Scientist: How does a binder grip a surface that combines acidic side chains, exposed backbone and a few hydrophobic groups? That is the problem posed by this site on the Halobacterial output domain-containing protein from Natrialbaceae. Our binder is a nanobody, numbered sequentially along its chain.

The target sequence is: MNTEHLEYEWSETPPSIAIIEAIASLENCPSTELGPTHGIVLSDTIDPEALDRLVTTGESVSVAFSVGEYDVKLTEKMLLVRDT

The starting nanobody is: EVQLVESGGRLVRTGGSLRLSCAASGLTVEYSVMSWFRQAPGKEREVVADIRGSSGRTWHADFVKGRFTISRDNAKNTVYLQMNSLKPEDTAVYYCAKRRSPSSTGASHWGQGTQVTVSS

Predicted complex (target, then binder):
Amino acid sequence: MNTEHLEYEWSETPPSIAIIEAIASLENCPSTELGPTHGIVLSDTIDPEALDRLVTTGESVSVAFSVGEYDVKLTEKMLLVRDT
Amino acid sequence: EVQLVESGGRLVRTGGSLRLSCAASGLTVEYSVMSWFRQAPGKEREVVADIRGSSGRTWHADFVKGRFTISRDNAKNTVYLQMNSLKPEDTAVYYCAKRRSPSSTGASHWGQGTQVTVSS
């Protein structure tokens, strides 16, 4: 089971981008290949712009969902990605 | 306030070894993407290696693969670069950096750099 735990400043990095880049890192591939090669497309699961707005502007917000074989959790400054 | 302080750069002969250190404060090395960059005179800064988040996954550029190893000590909040089989073309200022994300080419914070010079 692969798990990634990273600290972010959401004003510096959109949560949607952070998720894609963390999953791409765990898959050891470019982020552009997640869709074609691994069937991982964030927008199929959740609206990226709505996610970014909620996490970046929300106070004490926690969001959890699955994309592909990964469970994703976001908090005020943390991203957790877990391979199930 | 984030501070990254590199140390260990010096003059070494071709074929020699050197270990660089980066002491970090104001961030948690274990939960950050930490990188070493280098910049030779008149050239653009280029990424050498990184170590990523709680997983501790590493990446090394092809031009140093097998010769350089990035590592860290999370208890000391410190990142290292072990440099073996040094060549004159490795001469550069080496910078410790905190990346914005695993795939980002940009860094949010930089150290002041440490000079490595490899003589023939």

Colleague: All structures and outcomes here are computed rather than measured, so real binding may differ. At the start, the binder's Y31 in CDR1 and S54 in CDR2 pair backbone to backbone with E7 and H5 on a target strand. CDR3 meets a target helix around E21 and S25.

Scientist: What does S103Y in CDR3 do?

Colleague: It is predicted to impair binding severely. The serine rests against target E21, whereas the tyrosine mutant cannot be placed reliably on the target. The ring may be hard to accommodate in this version of the loop.

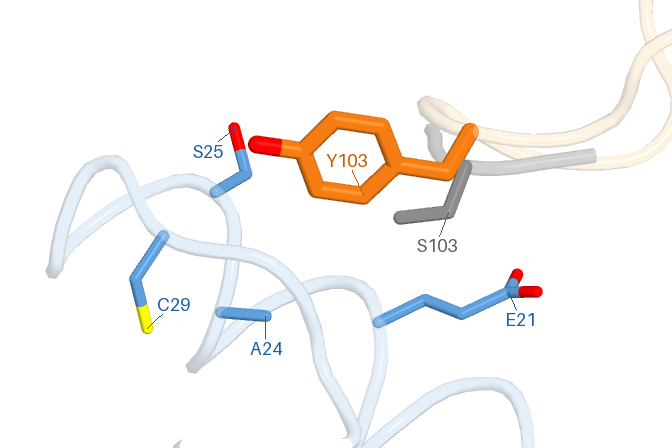
S103Y near target E21, A24, S25 and C29, with the old side chain gray, the new one orange and target residues blue. Throughout, dashed lines are the polar contacts of just the one model drawn; some don't hold up in repeat predictions, and the text doesn't count them.

Scientist: And S54K with S55K in CDR2?

Colleague: Predicted affinity decreases sharply. Both serines hydrogen-bond to target E4, and S54 also bonds to target H5. With lysines, no dependable complex emerges. Positive charge looks attractive beside a glutamate, but long side chains probably cannot reproduce those close bonds.

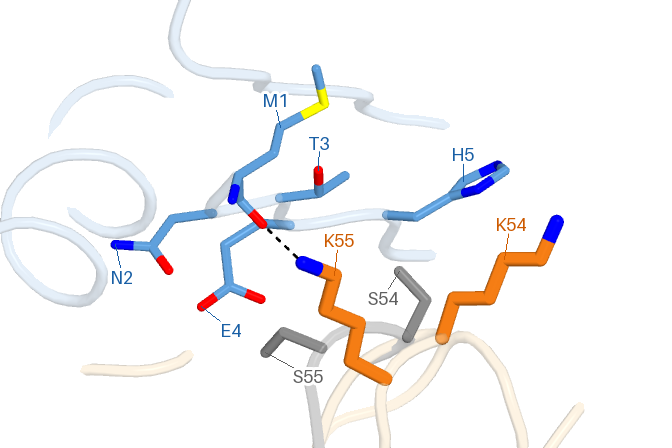
S54K and S55K beside target residues M1 through H5.

Scientist: What about R100L in CDR3?

Colleague: That swap is expected to help, and the mutant becomes the current lead. Arginine only grazes target Y8 and T13. Leucine lies against E12 in a target loop, and its backbone hydrogen-bonds to T13. A shorter, nonpolar side chain may let the main chain settle closer.

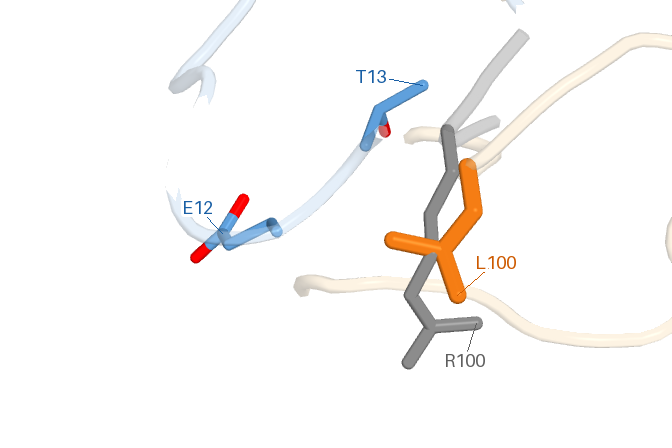
R100L with target E12 and T13.

Scientist: Suppose we add P102E and S108N, both in CDR3.

Colleague: Predicted binding is greatly reduced. P102 sits against target E21 and S108 just brushes target E12, while the mutant's placement is uncertain. Trading a rigid proline for an acid beside another acid is a plausible cause, though the swaps are not separated.

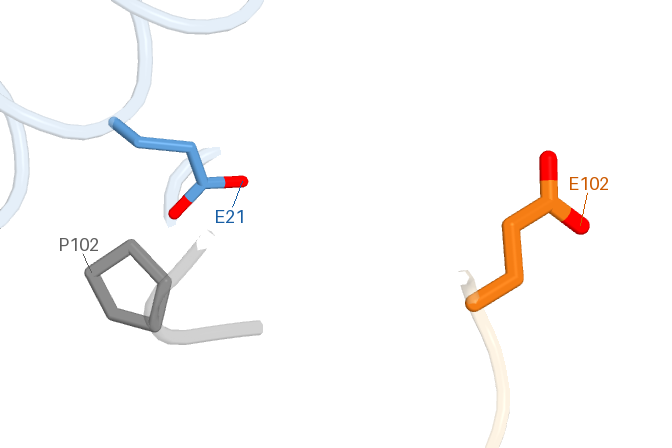
P102E near target E21, with the mutant laid onto the earlier design's pose.

Scientist: How do S32T in CDR1 and R57K in CDR2 fare?

Colleague: Together they are predicted to improve binding, and both join the current lead. Position 32 hardly reaches target L6 with either residue. R57 leans on target L26, whereas K57 contacts S25 and hydrogen-bonds to N28. The binder's K98 also gains a salt bridge to target E12. This comparison cannot divide the credit between the swaps.

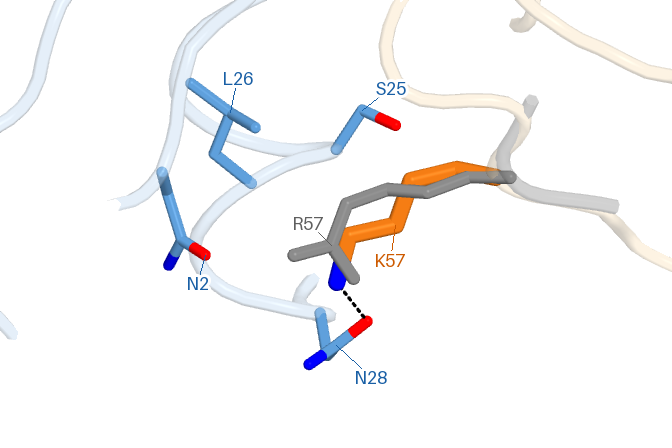
R57K among target N2, S25, L26 and N28.

Scientist: What happens with R99K and S103Y in CDR3?

Colleague: Predicted affinity increases greatly, making this the current lead. Neither residue at 99 keeps a steady target contact. S103 hydrogen-bonds to target E21 in the preceding lead, while Y103 bonds to it through its backbone and spreads across target E21, A24, S25 and C29. It also hydrogen-bonds to the backbone of A24, S25 and C29. Elsewhere, binder S101 gains a bond to E21, and binder V33 replaces Y31 against target L6.

Tyrosine seems suited to this patch, offering a broad ring tipped with a hydroxyl. Yet S103Y alone is expected to hurt the starting design, so any benefit apparently depends on R99K, the earlier swaps, or both.

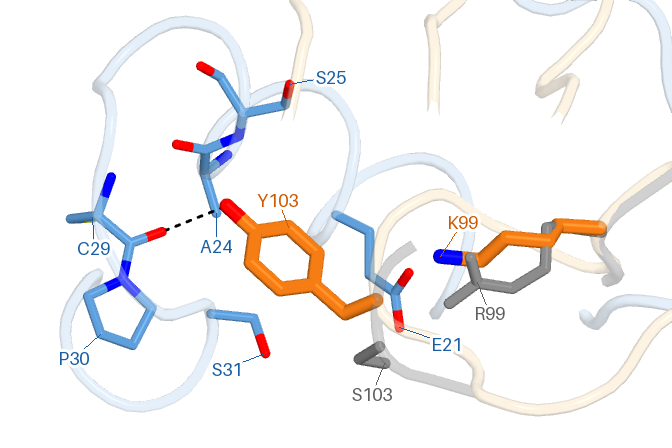
S103Y and R99K, shown with target E21, A24, S25, C29, P30 and S31.

Scientist: What does S55R do in CDR2?

Colleague: It is expected to hurt badly. S55 holds target E4 through both backbone and side chain, and the arginine mutant has no trustworthy bound arrangement. Close fit seems to matter more here than opposite charge.

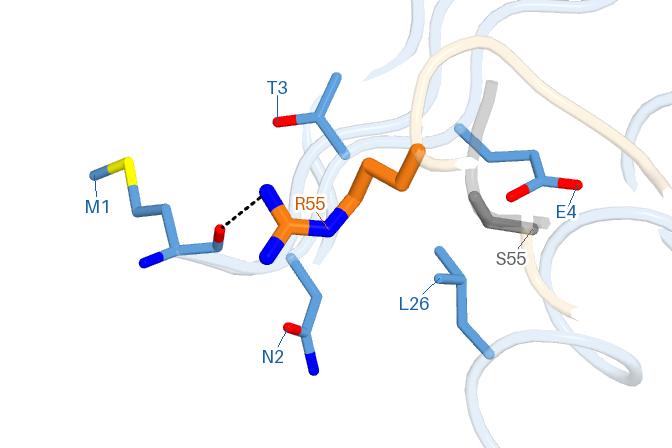
S55R beside target M1, N2, T3, E4 and L26.

Scientist: And K98Y with S108N in CDR3?

Colleague: The pair is predicted to diminish binding strongly. K98 forms the salt bridge to target E12, which S108 only skims, and the mutant's position is unresolved. Losing the charge is a reasonable explanation, but S108N is never seen alone and could contribute.

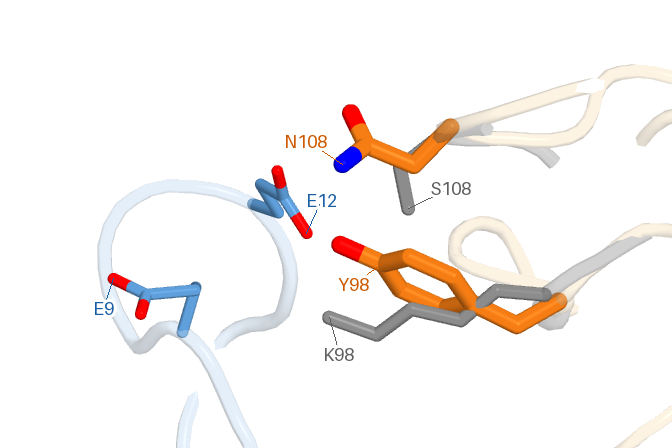
K98Y and S108N near target E9 and E12, overlaid on the earlier design's pose.

Scientist: How about S54Y in CDR2?

Colleague: Predicted binding is much reduced. Tyrosine keeps the backbone bonds to target E4 and H5 and still lies against H5, but serine's side-chain bonds to both disappear. Binder V33 also leaves target L6, and Y103 loses its bond to target S25. Tyrosine's hydroxyl probably sits too far out to substitute for serine's.

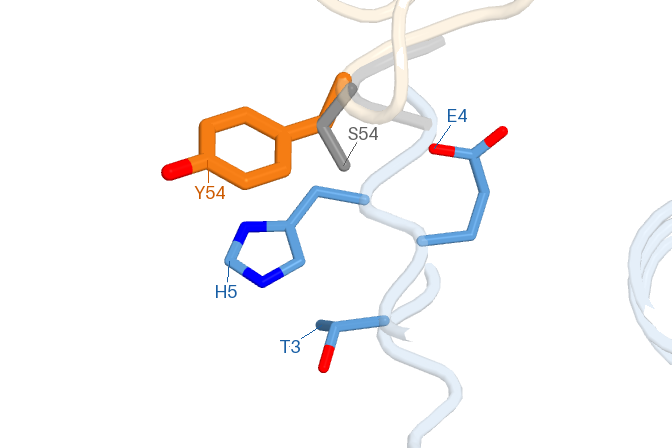
S54Y with target T3, E4 and H5.

Scientist: And S54G at the same position?

Colleague: Predicted affinity decreases steeply. The mutant has no reliable placement. Glycine removes the hydroxyl that bonds to target E4 and H5 and may loosen the loop, so smallness alone appears insufficient.

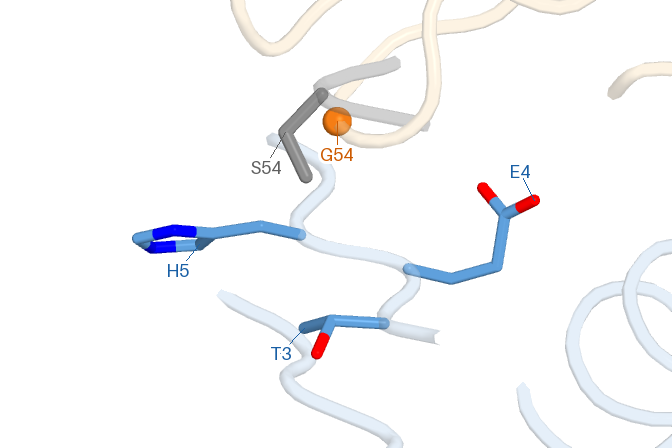
S54G with target T3, E4 and H5.

Scientist: What comes of S101L in CDR3?

Colleague: It is predicted to impair binding markedly. Leucine touches target T13, I17, A18 and E21 but gives up serine's hydrogen bond to E21. Although binder K57 and P102 gain contact with target S25, L100 loses its bond to target T13 and V33 leaves target L6. The added nonpolar contact apparently cannot repay those losses.

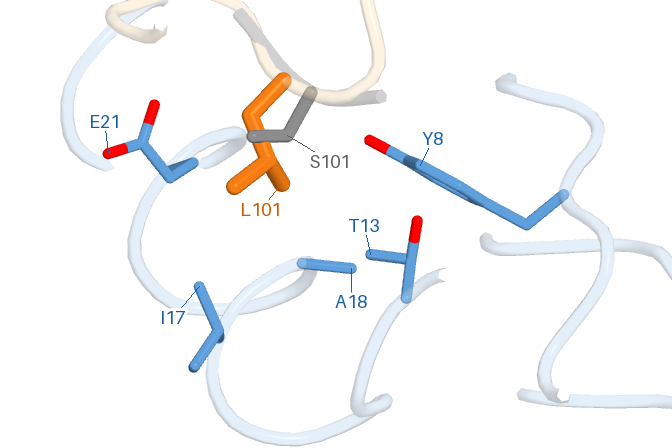
S101L among target Y8, T13, I17, A18 and E21.

Scientist: What about V33Y in CDR1?

Colleague: Predicted binding is heavily reduced. Either residue contacts target L6. The binder gains hydrogen bonds from T28 to target E7 and K57 to target S25, and Y31 returns to L6. However, S54 loses its side-chain bond to target E4, and L100 and Y103 lose their backbone bonds to target T13 and E21. The larger ring may nudge the other loops out of position.

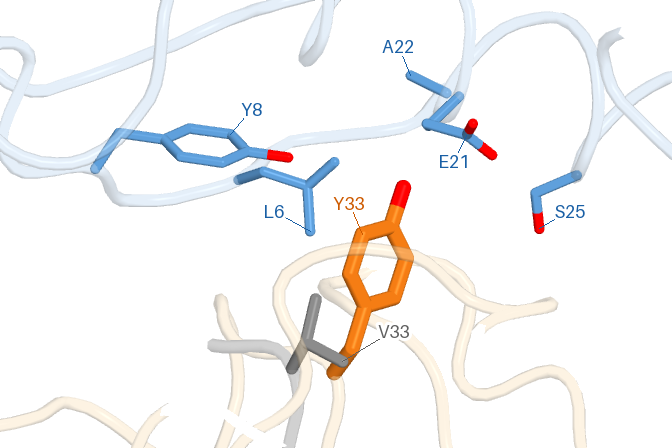
V33Y among target L6, Y8, E21, A22 and S25.

Scientist: Suppose CDR3 takes S101F and Y103S together.

Colleague: That is expected to hurt considerably. The swaps remove the hydroxyl bonded to target E21 and the ring covering the target helix, and no convincing complex results. Either loss could be responsible.

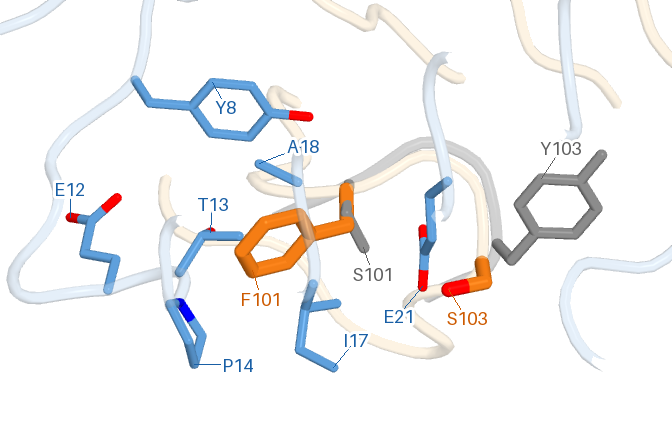
S101F and Y103S overlaid on the earlier design's pose, with target Y8, E12, T13, P14, I17, A18 and E21.

Scientist: And G53Q in CDR2 with L100Y in CDR3?

Colleague: A large decrease in affinity is predicted. G53 lightly touches target E4, H5 and L6, while L100 engages target E12 and T13. The mutant cannot be positioned with confidence. Extra bulk at either place might disturb nearby backbone bonds.

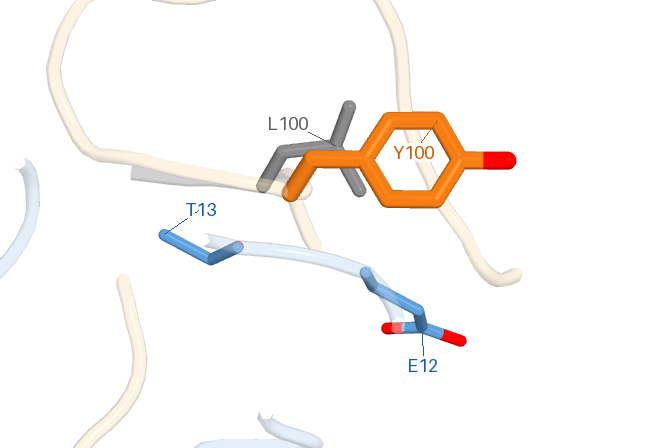
L100Y near target E12 and T13, overlaid on the earlier design's pose.

Scientist: What does K57R do in CDR2?

Colleague: It is predicted to diminish binding sharply. In the current lead, K57 rests on target L26 and hydrogen-bonds to N28; with arginine, the binding mode becomes uncertain. This single swap shows a preference for lysine in this background. Since both are positive, shape probably matters.

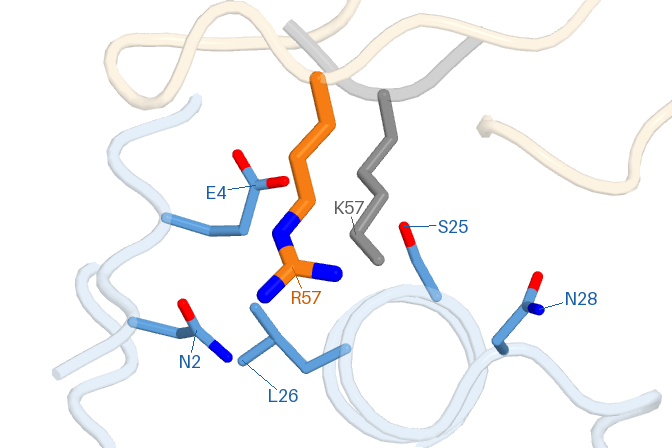
K57R among target N2, E4, S25, L26 and N28.

Scientist: How does L100I in CDR3 fare?

Colleague: Predicted binding is greatly reduced. Isoleucine touches target T13 but lacks leucine's backbone bond to it and its contact with E12. Binder Y31 replaces V33 at target L6, S101 settles against target E21, and Y103 loses its bond to target S25. Branching next to the backbone may reshape the loop.

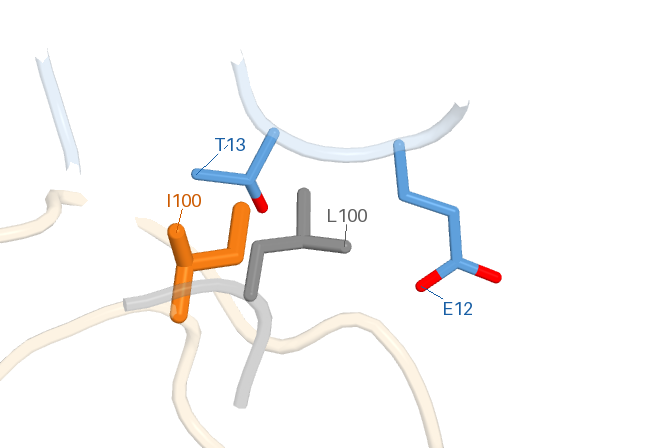
L100I with target E12 and T13.

Scientist: What about Y31G in CDR1 with S101F in CDR3?

Colleague: They are predicted to impair binding severely. Y31 lies across target H5 and E7 and pairs with E7's backbone, while S101 bonds to target E21. The mutant has no dependable placement, perhaps because both strand and helix contacts suffer.

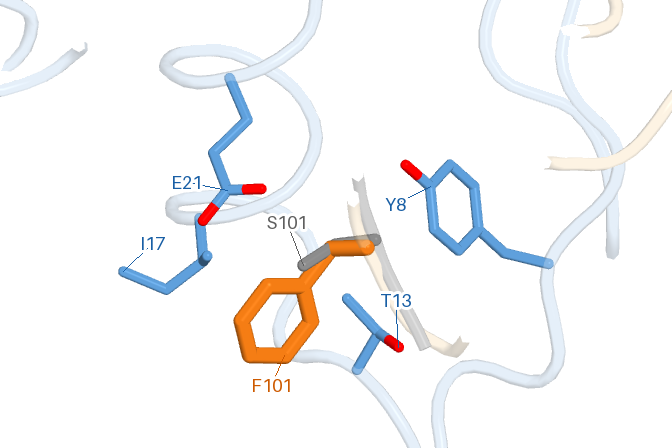
S101F near target Y8, T13, I17 and E21, overlaid on the earlier design's pose.

Scientist: And Y31S in CDR1 with S55T in CDR2?

Colleague: Predicted affinity decreases substantially. The ring lying on target H5 and E7 is gone, and threonine adds a methyl where S55 bonds to target E4. The complex is too uncertain for its contacts to show which matters.

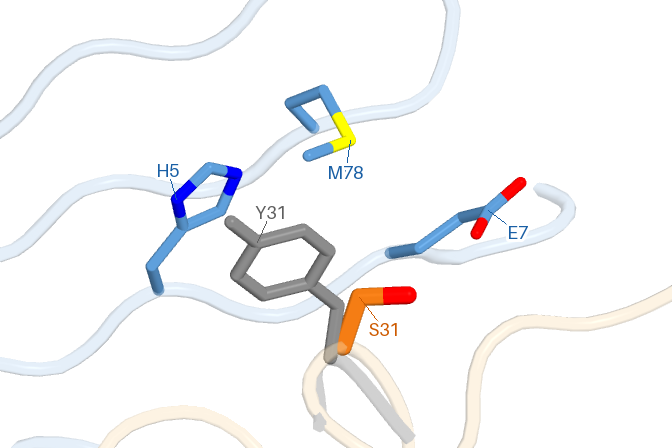
Y31S near target H5, E7 and M78, overlaid on the earlier design's pose.

Scientist: What happens with S54Y in CDR2 and S101I in CDR3?

Colleague: This pair is expected to hurt a great deal. Y54 again keeps its backbone bonds to target E4 and H5 without serine's side-chain bonds. I101 contacts target I17 and E21 but loses the hydrogen bond. Binder T28 gains a bond to target E7 and Y31 replaces V33 at target L6, while L100 and Y103 lose their backbone bonds to target T13 and E21. Bulk again seems a poor trade for well-placed hydroxyls.

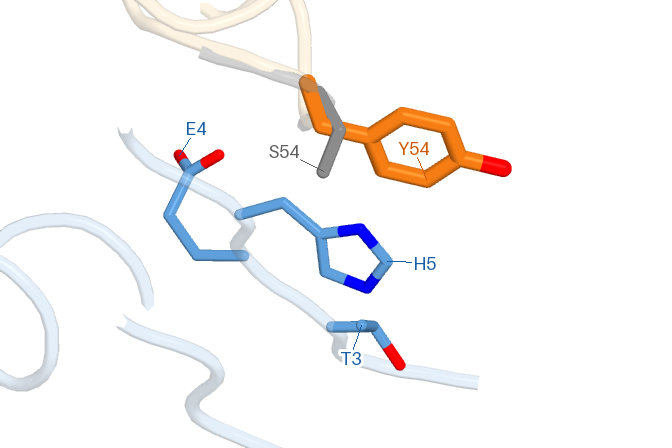
S54Y from the double mutant, with target T3, E4 and H5.

Scientist: Which design ranks highest overall?

Colleague: The one carrying S32T, R57K, R99K, R100L and S103Y. Its predicted binding is greatly improved over the start, and its interface is modelled with confidence.

Its sequence is: EVQLVESGGRLVRTGGSLRLSCAASGLTVEYTVMSWFRQAPGKEREVVADIRGSSGKTWHADFVKGRFTISRDNAKNTVYLQMNSLKPEDTAVYYCAKKLSPYSTGASHWGQGTQVTVSS

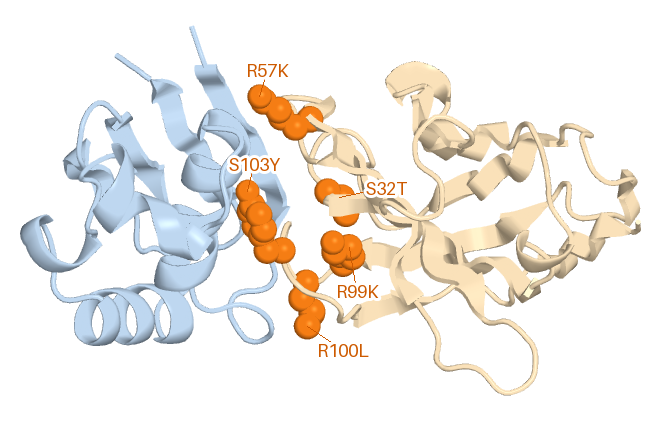
The whole final complex, with the target pale blue, the binder pale orange and side chains that differ from the start as orange spheres.

Scientist: So what does this target want from a binder?

Colleague: Along the target strand, the predictions favor backbone pairing supported by the binder's aromatic Y31, a compact V33 against target L6, and small hydroxyl side chains at 54 and 55 beside target E4. At the target's E12 and T13 loop, they favor lysine at 98 for the salt bridge and leucine at 100.

Around the helix, they favor serine at 101 and proline at 102 against target E21, lysine at 57 reaching target N28, and tyrosine at 103 when the other retained swaps accompany it. Binder R52 also bonds to target S25, though it is never varied.

They disfavor bulk at 33, 54 and 101, glycine at 54, and long positive side chains beside target E4. Even close substitutes, such as isoleucine at 100 or arginine at 57, are predicted to impair binding strongly in this design.